# Reading a nanobody interface on a Bacteroidales phosphohydrolase

The starting design is a 124-residue nanobody that sits with all three CDR loops against its target, a phosphohydrolase from Bacteroidales.

Target sequence: MTKIVYAAGSVAHKLHTGQMDKGGNDYFESHLLKVASRGFDWKEKVVGFLHDASEDCDVTVEDVLRMLDAEISKVVENPEENWWEEWMEDIDVYPCEVTHSITDEEREELKNALNLLNHHTASSREEYIAHISENRLALRVKMHDLENNMDLTRIPQPTAKDFARVERYRREYEFLTNALHNCVSG

Starting nanobody: QVQLQESGGGLVQPGGSLRLSCAASGRTYDILVMGWFRQAPGKGREFVASINTVLDKTDYTDSVKGRFTISRDNAKNTMYLQMNNLKPEDTATYYCARIRSVRSIRDVAYYDHWGQGTQVTVSS

A model of the two together, with the target as the first chain:
């Protein structure tokens, strides 16, 4: 699974090149890498890297998964190339994991979580959060996303709008925390 | 590394057609998006068209939509630009280029490998 996580990071890096956060920091480094690094397993890390792709870029979730497949194949088919990138030091992936292609079941799980995490798939913010709360993978990734987004230290001069936005995130985080505790542990 | 070579330029009358080719060699698996840019004398390079080699998605600048078609042949590692209904304002040196991102595909500064260029002249 290690190659899959690195491939997802490479796809996210390509998709979000030149994008900045509200504080003027590189979006991949300040947000996507941070969200992915909070992931417990490879699925959370992959979805963490890719969760904003279909929302922010001119790609669908299926496009993102095709790019992921292509990136994995490129690495597998060219094992003698140096695929190492500096950002890979910042993500905790253990080399003892067996590297496999994504199964159809795993692909569907990733697809479902990525679709839920695109707010355009819901008619309201409340519906968006409610749908996420019903999928454990999407729920855990959204909590990592909110933890990063609530960090106002990334904005040098926060406005009243910034504080109001963070208060909404705190309420959503609390809702998701409660939903996680009502699901089976683990 | 990736190496890019354009061909197919020439002199045509207004309303005529040309097909440009961009042959890629070297590390061709390291290509994600390929684009065509053009440069008229005394002007900067401007975006013409692009194709995503994984998704087959294309993009065109407004002035060429409906007249130009970008395509590719993966077996030959070659990209094409079919240019129909050519106008005098299409006169330029045409360059093919590669970017390893799907963002900023219209921005010349983000392309890191370029061909040598091929001249297209549309004149009566």
């Amino acid at each position: 699974m290690t190659k899959i996580v690195y491939a997802a990071g490479s796809v996210a890096h390509k998709l979000h090149t030149g994008q900045m956060d509200k504080g003027g920091n590189d979006y991949f480094e300040s947000h996507l890498l941070k969200v992915a690094s909070r992931g417990f397993d490879w699925k959370e890390k992959v979805v963490g890297f890719l969760h904003d792709a279909s929302e922010d870029c001119d790609v669908t979730v299926e496009d993102v998964l095709r790019m992921l497949d292509a990136e994995i194949s490129k690495v597998v088919e060219n094992p003698e190339e140096n695929w190492w990138e500096e950002w890979m030091e910042d993500i905790d992936v253990y080399p003892c994991e067996v590297t496999h292609s994504i199964t159809d079941e795993e692909r569907e799980e990733l697809k479902n979580a990525l679709n839920l995490l695109n707010h355009h798939t819901a008619s309201s913010r409340e519906e968006y959060i409610a749908h996420i709360s019903e999928n454990r993978l999407a729920l855990r990734v959204k909590m990592h996303d909110l933890e990063n987004n609530m960090d106002l230290t990334r904005i040098p001069q926060p406005t009243a709008k910034d504080f109001a936005r963070v208060e909404r995130y705190r309420r959503e985080y609390e809702f998701l925390t409660n939903a996680l505790h009502n699901c089976v542990s683990g | 590394q990736v190496q890019l070579q354009e061909s197919g330029g020439g002199l045509v009358q207004p309303g005529g057609s040309l097909r440009l080719s961009c042959a890629a060699s070297g590390r061709t698996y390291d290509i994600l998006v390929m684009g065509w840019f053009r440069q008229a004398p005394g002007k900067g390079r401007e975006f013409v068209a692009s194709i995503n080699t994984v998704l087959d998605k294309t993009d065109y600048t407004d002035s060429v939509k409906g007249r130009f078609t970008i395509s590719r042949d993966n077996a030959k590692n070659t990209m094409y630009l079919q240019m129909n209904n050519l106008k005098p304002e299409d006169t330029a040196t045409y360059y093919c280029a590669r970017i390893r991102s799907v963002r900023s595909i219209r921005d010349v500064a983000y392309y890191d490998h370029w061909g040598q260029g091929t001249q297209v002249t549309v004149s009566s």

Numbering runs sequentially along each chain, with no antibody scheme. Every structure and binding effect described here is computed, not measured.

In CDR1, R27 and Y29 meet the target around E81, while L32 touches target M67. In CDR2, V54, L55 and K57 lie along the target helix bearing D63, R66, M67 and A70. In CDR3, S101, V102 and R103 cover the target's K14 to Q19 stretch, where a helix gives way to a loop.

Each variant mutates the baseline, the best nanobody so far, and is compared with it.

## 1. R103Y

R103 in CDR3 lies against target L15, H16 and Q19 and hydrogen-bonds to Q19. Can tyrosine take its place?

Prediction: The mutation is predicted to be damaging, and the variant cannot be placed reliably on the target. A rigid, neutral ring may be a poor substitute for a flexible, positive chain.

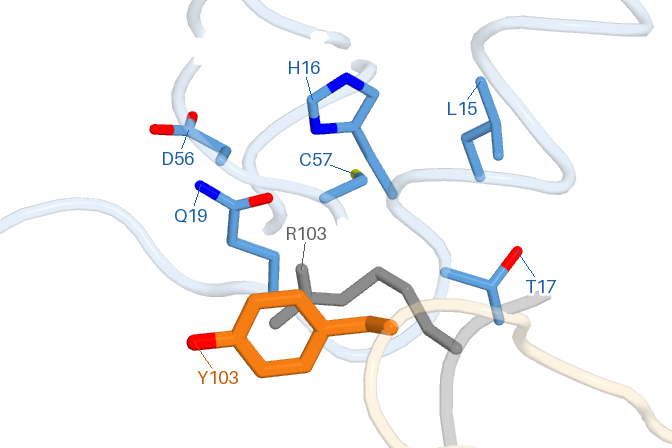
R103Y near target L15, H16 and Q19, with the old side chain gray, the new one orange and target residues blue. Here and below, any dashes link polar atoms that lie close in one sampled model; the discussion ignores those that don't recur across predictions.

## 2. S101N

S101 in CDR3 hydrogen-bonds to the backbone of target K14 and touches T17. What does a larger polar group do here?

Prediction: Asparagine underperforms in silico, leaving the binding mode uncertain. Its amide may need more room than serine's hydroxyl.

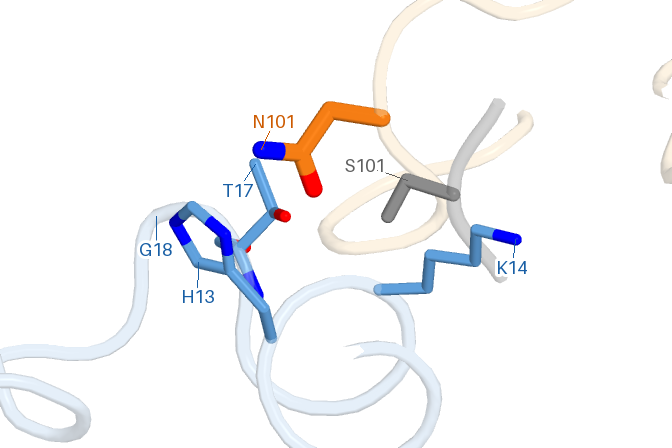
S101N overlaid on the baseline's pose, near target K14 and T17.

## 3. R103K

Lysine keeps the charge of R103 but changes the group that bonds to target Q19. How does it compare?

Prediction: The swap is predicted to be tolerated, and the baseline stays. K103 still hydrogen-bonds to Q19, though the other close contacts fade. A long, positive hydrogen-bond donor seems sufficient.

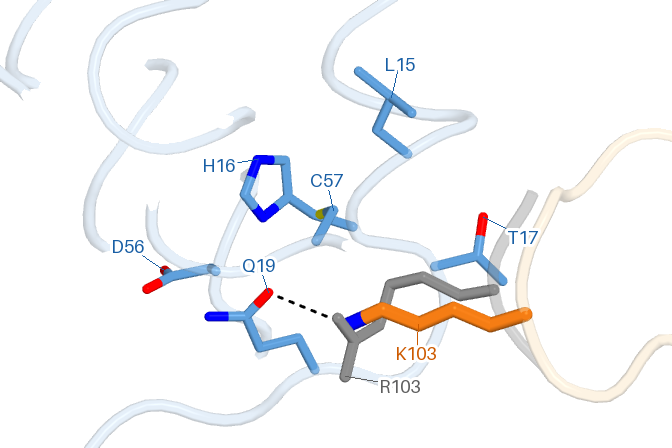
R103K beside target L15, H16 and Q19.

## 4. Y29S

Y29 in CDR1 rests against target K74, E81 and W83 and hydrogen-bonds to E81. What if serine offers a hydroxyl without the ring?

Prediction: The variant is inferior by the score and has no dependable placement. Serine probably can neither cover this patch nor reach E81.

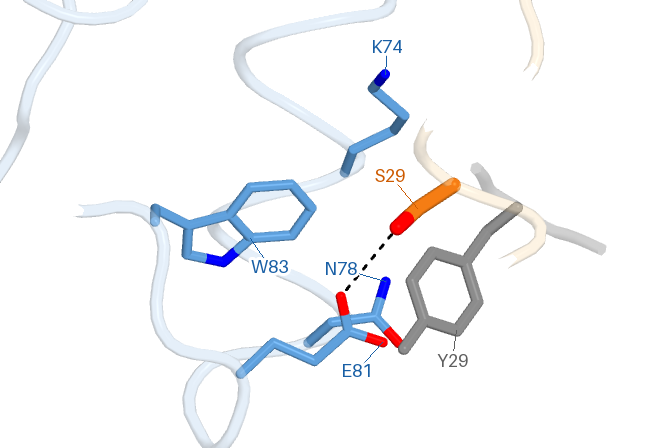
Y29S with target K74, E81 and W83.

## 5. L55Y

L55 in CDR2 nestles against D63, R66 and M67 on a target helix. How does an aromatic side chain fare there?

Prediction: Tyrosine is predicted to diminish binding, and no clear arrangement emerges. The helix surface may fit leucine's compact shape better than a long ring.

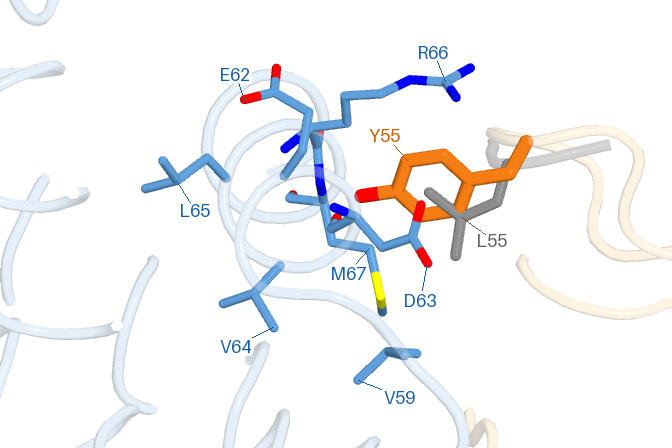
L55Y superimposed on the baseline's pose, by target D63, R66 and M67.

## 6. S101P

Proline would put a ring where S101 touches target T17 and bonds to the K14 backbone. What follows?

Prediction: This variant underperforms in silico, with its position on the target unresolved. Proline cannot donate a hydrogen bond and constrains the loop; like asparagine, it may also be too bulky.

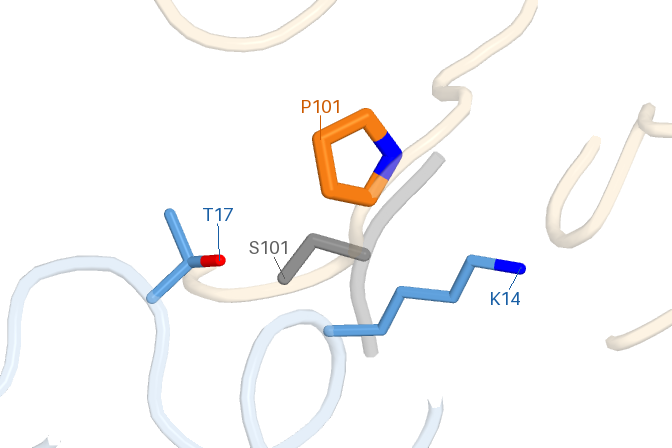
S101P laid over the baseline's pose, beside target K14 and T17.

## 7. V102Y

V102 in CDR3 touches only target L15. What happens when it becomes a much larger tyrosine?

Prediction: The mutation is predicted to be advantageous, and V102Y becomes the baseline. Y102 contacts target K14, L15 and M67, and its backbone hydrogen-bonds to that of K14. Nanobody L32 gives up M67 and now lies against K14. The ring probably helps by spanning the nonpolar surfaces of two target helices.

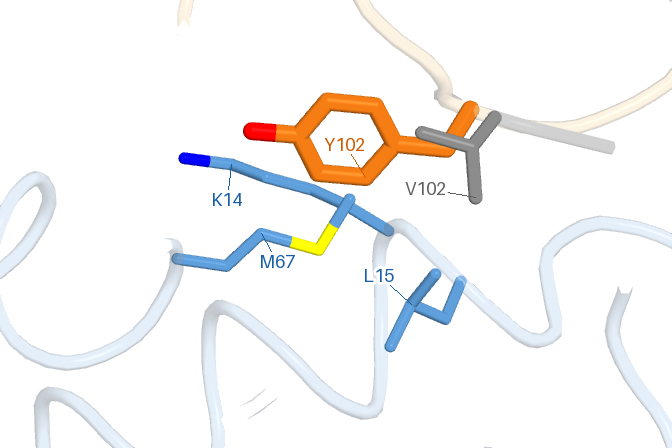
V102Y among target K14, L15 and M67.

## 8. N52Q

N52 in CDR2 only grazes target M67. What is the effect of glutamine, one carbon longer?

Prediction: N52Q is inferior by the score, and its docking is uncertain. So faint a contact does not explain the loss; asparagine may help shape the loop.

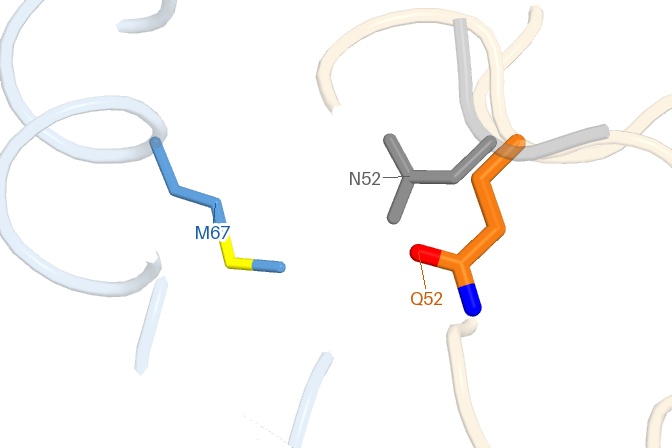
N52Q near target M67.

## 9. L32S

L32 in CDR1 leans on target K14. Can a small polar serine serve instead?

Prediction: Serine is predicted to diminish binding sharply, with no trustworthy model of the complex. Nonpolar bulk is likely needed here, perhaps against the hydrocarbon part of the lysine.

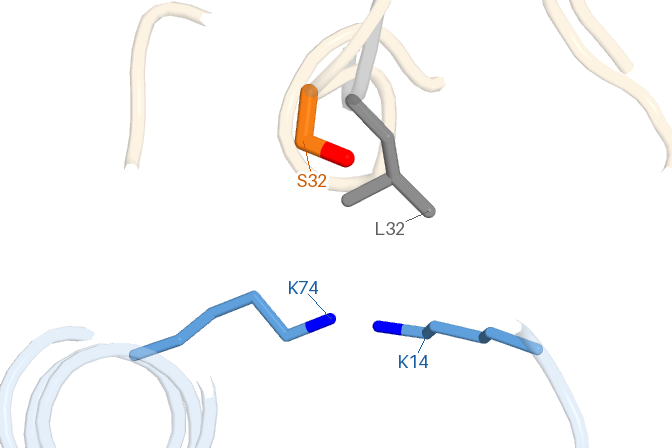
L32S with target K14 and K74.

## 10. Y102I

Y102 touches target K14, L15 and M67 and shares a backbone hydrogen bond with K14. How does isoleucine compare?

Prediction: It underperforms in silico. I102 keeps only L15, much as valine did. Nanobody L32 regains M67 and K57 regains a starting hydrogen bond to the target's D58 backbone, but R103 loses a contact with T17. Hydrophobicity without the ring's reach appears insufficient.

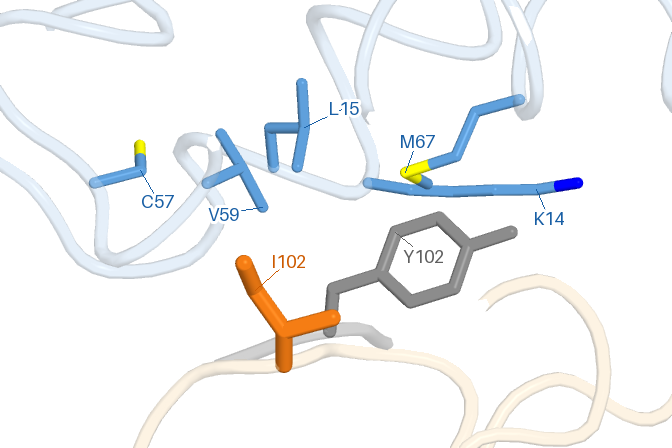
Y102I amid target K14, L15 and M67.

## 11. R27L

R27 in CDR1 forms a salt bridge with target E81 in the starting design but hardly meets it in this baseline. What does leucine do here?

Prediction: The mutation is predicted to be severely damaging, and the nanobody finds no convincing position. The slight contact does not account for this, though attraction between opposite charges could matter even at a distance.

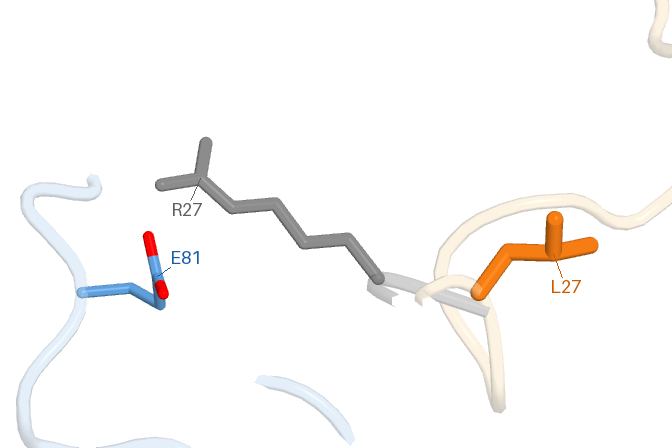
R27L overlaid on the baseline's pose, near target E81.

## 12. R103V

R103 now lies along target L15, H16 and T17, hydrogen-bonding to Q19 and the T17 backbone. What happens with a short, nonpolar valine?

Prediction: The variant is far inferior by the score and lacks a reliable fit. Valine and tyrosine both lack the long, positive chain that arginine and lysine share, which is probably what this site favors.

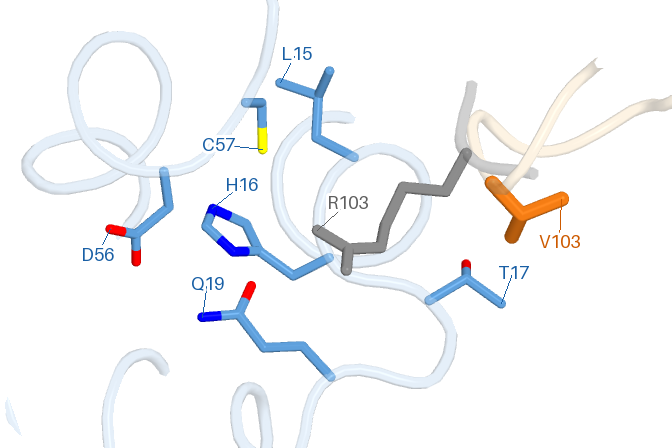
R103V set onto the baseline's pose, with target L15, H16, T17 and Q19.

## 13. R27Y

R27 only brushes target E81. Can tyrosine, large and able to hydrogen-bond, stand in?

Prediction: It underperforms badly in silico, and its placement is doubtful. Both replacements at this position remove the positive charge, a plausible but unproven cause.

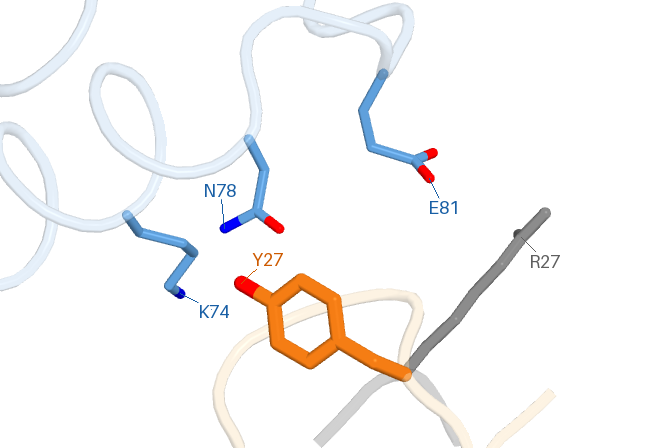
R27Y superimposed on the baseline's pose, by target K74, N78 and E81.

## 14. Y29L

Y29 now touches target N78 as well as K74, E81 and W83, and still bonds to E81. What if leucine supplies the bulk?

Prediction: Leucine is predicted to diminish binding greatly, giving no well-defined complex. Since neither serine nor leucine substitutes, the patch seems to favor a broad ring and a hydroxyl together.

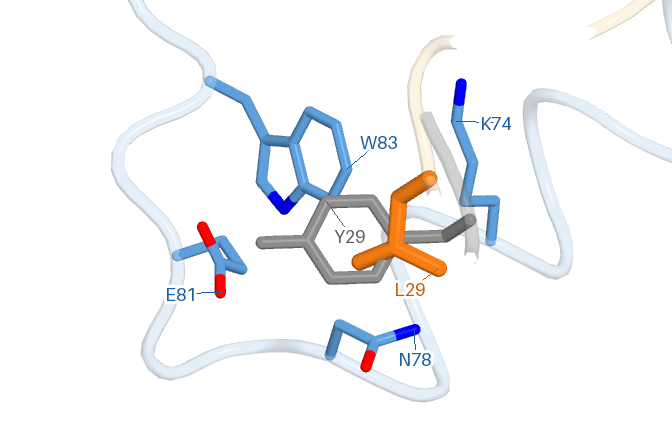
Y29L facing target K74, N78, E81 and W83.

## 15. S104N

S104 in CDR3 makes no consistent contact with the target. What does asparagine change?

Prediction: The mutation is predicted to boost binding substantially, making V102Y/S104N the baseline. N104 hydrogen-bonds to the backbone of target T17, while nanobody S101 trades its hydrogen bond to K14 for close packing with it. The longer amide probably reaches a backbone group that serine cannot, securing CDR3 to the target loop.

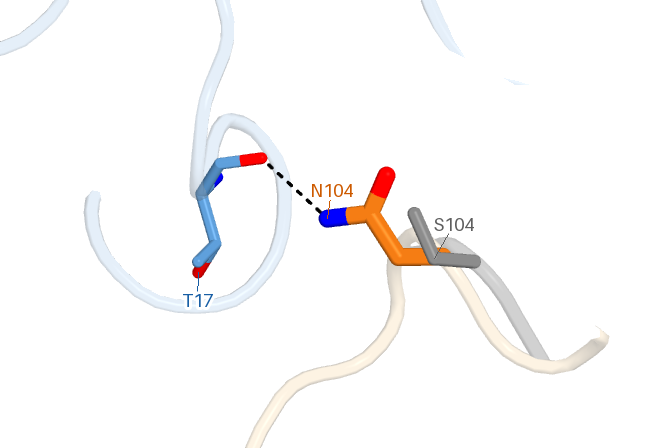
S104N next to target T17.

## 16. S101N

S101 now sits against target K14 and T17 without its earlier hydrogen bond. How does asparagine fare in this setting?

Prediction: It is predicted to be highly damaging, again with no settled binding mode. With that bond already absent, limited space is a likelier explanation for the preference for serine.

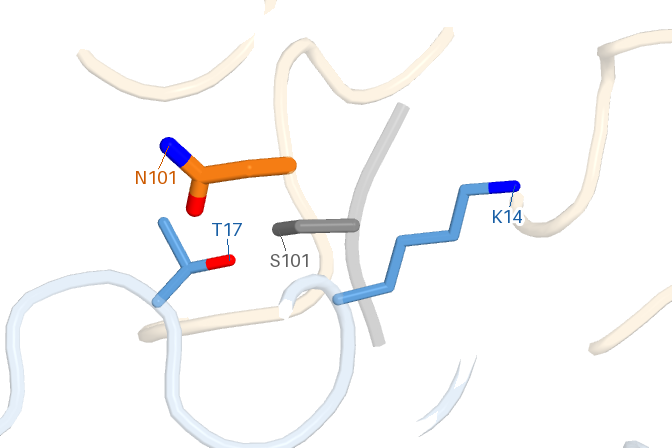
S101N laid over the baseline's pose, near target K14 and T17.

## 17. L32I

L32 still rests on target K14. What does its isomer isoleucine do?

Prediction: The change is predicted to be tolerated, with no clear gain, so the baseline keeps leucine. I32 retains K14, while nanobody S101 swaps its packing with K14 for hydrogen bonds to the K14 backbone and T17. Given the serine result, nonpolar bulk seems to matter more than branching.

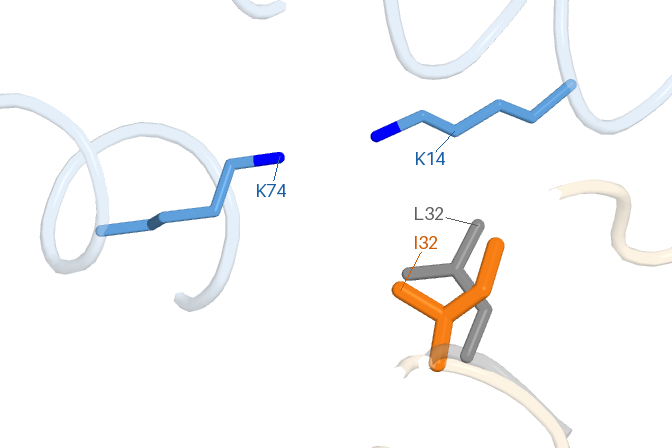
L32I beside target K14 and K74.

## What this target wants from a binder

The best design overall is V102Y/S104N. It is far superior to the start by the score, and its interface is modelled with moderate confidence.

Final nanobody: QVQLQESGGGLVQPGGSLRLSCAASGRTYDILVMGWFRQAPGKGREFVASINTVLDKTDYTDSVKGRFTISRDNAKNTMYLQMNNLKPEDTATYYCARIRSYRNIRDVAYYDHWGQGTQVTVSS

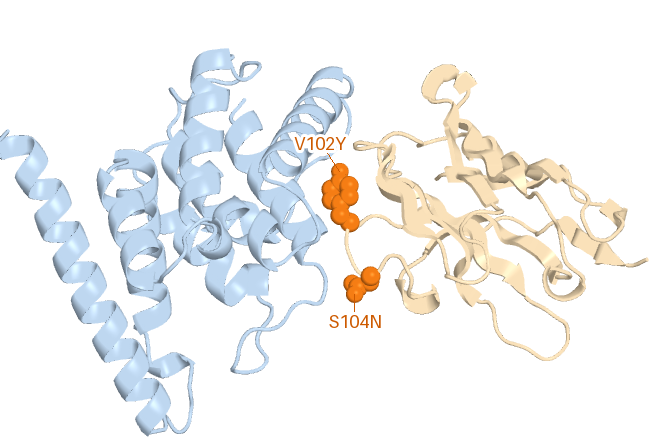
The final complex, with the target pale blue, the nanobody pale orange and the V102Y/S104N side chains as orange spheres.

In CDR3, the predictions favor a small serine at 101, a tyrosine at 102 spanning target K14, L15 and M67, arginine or lysine at 103, and an asparagine at 104 bonding to the target's T17 backbone. Nanobody Y110 also touches T17 but is untested.

In CDR1, they favor R27, which forms a salt bridge with target E81 in the final model, Y29 across the K74 to W83 patch, and leucine or isoleucine at 32 against target K14. In CDR2, they favor keeping N52 and L55, while V54 and K57 hold the neighboring target helix but are never varied.

The predictions argue against removing the positive charge at 27 or 103, losing the ring at 29 or 102, shrinking 32 to serine, and enlarging 52, 55 or 101.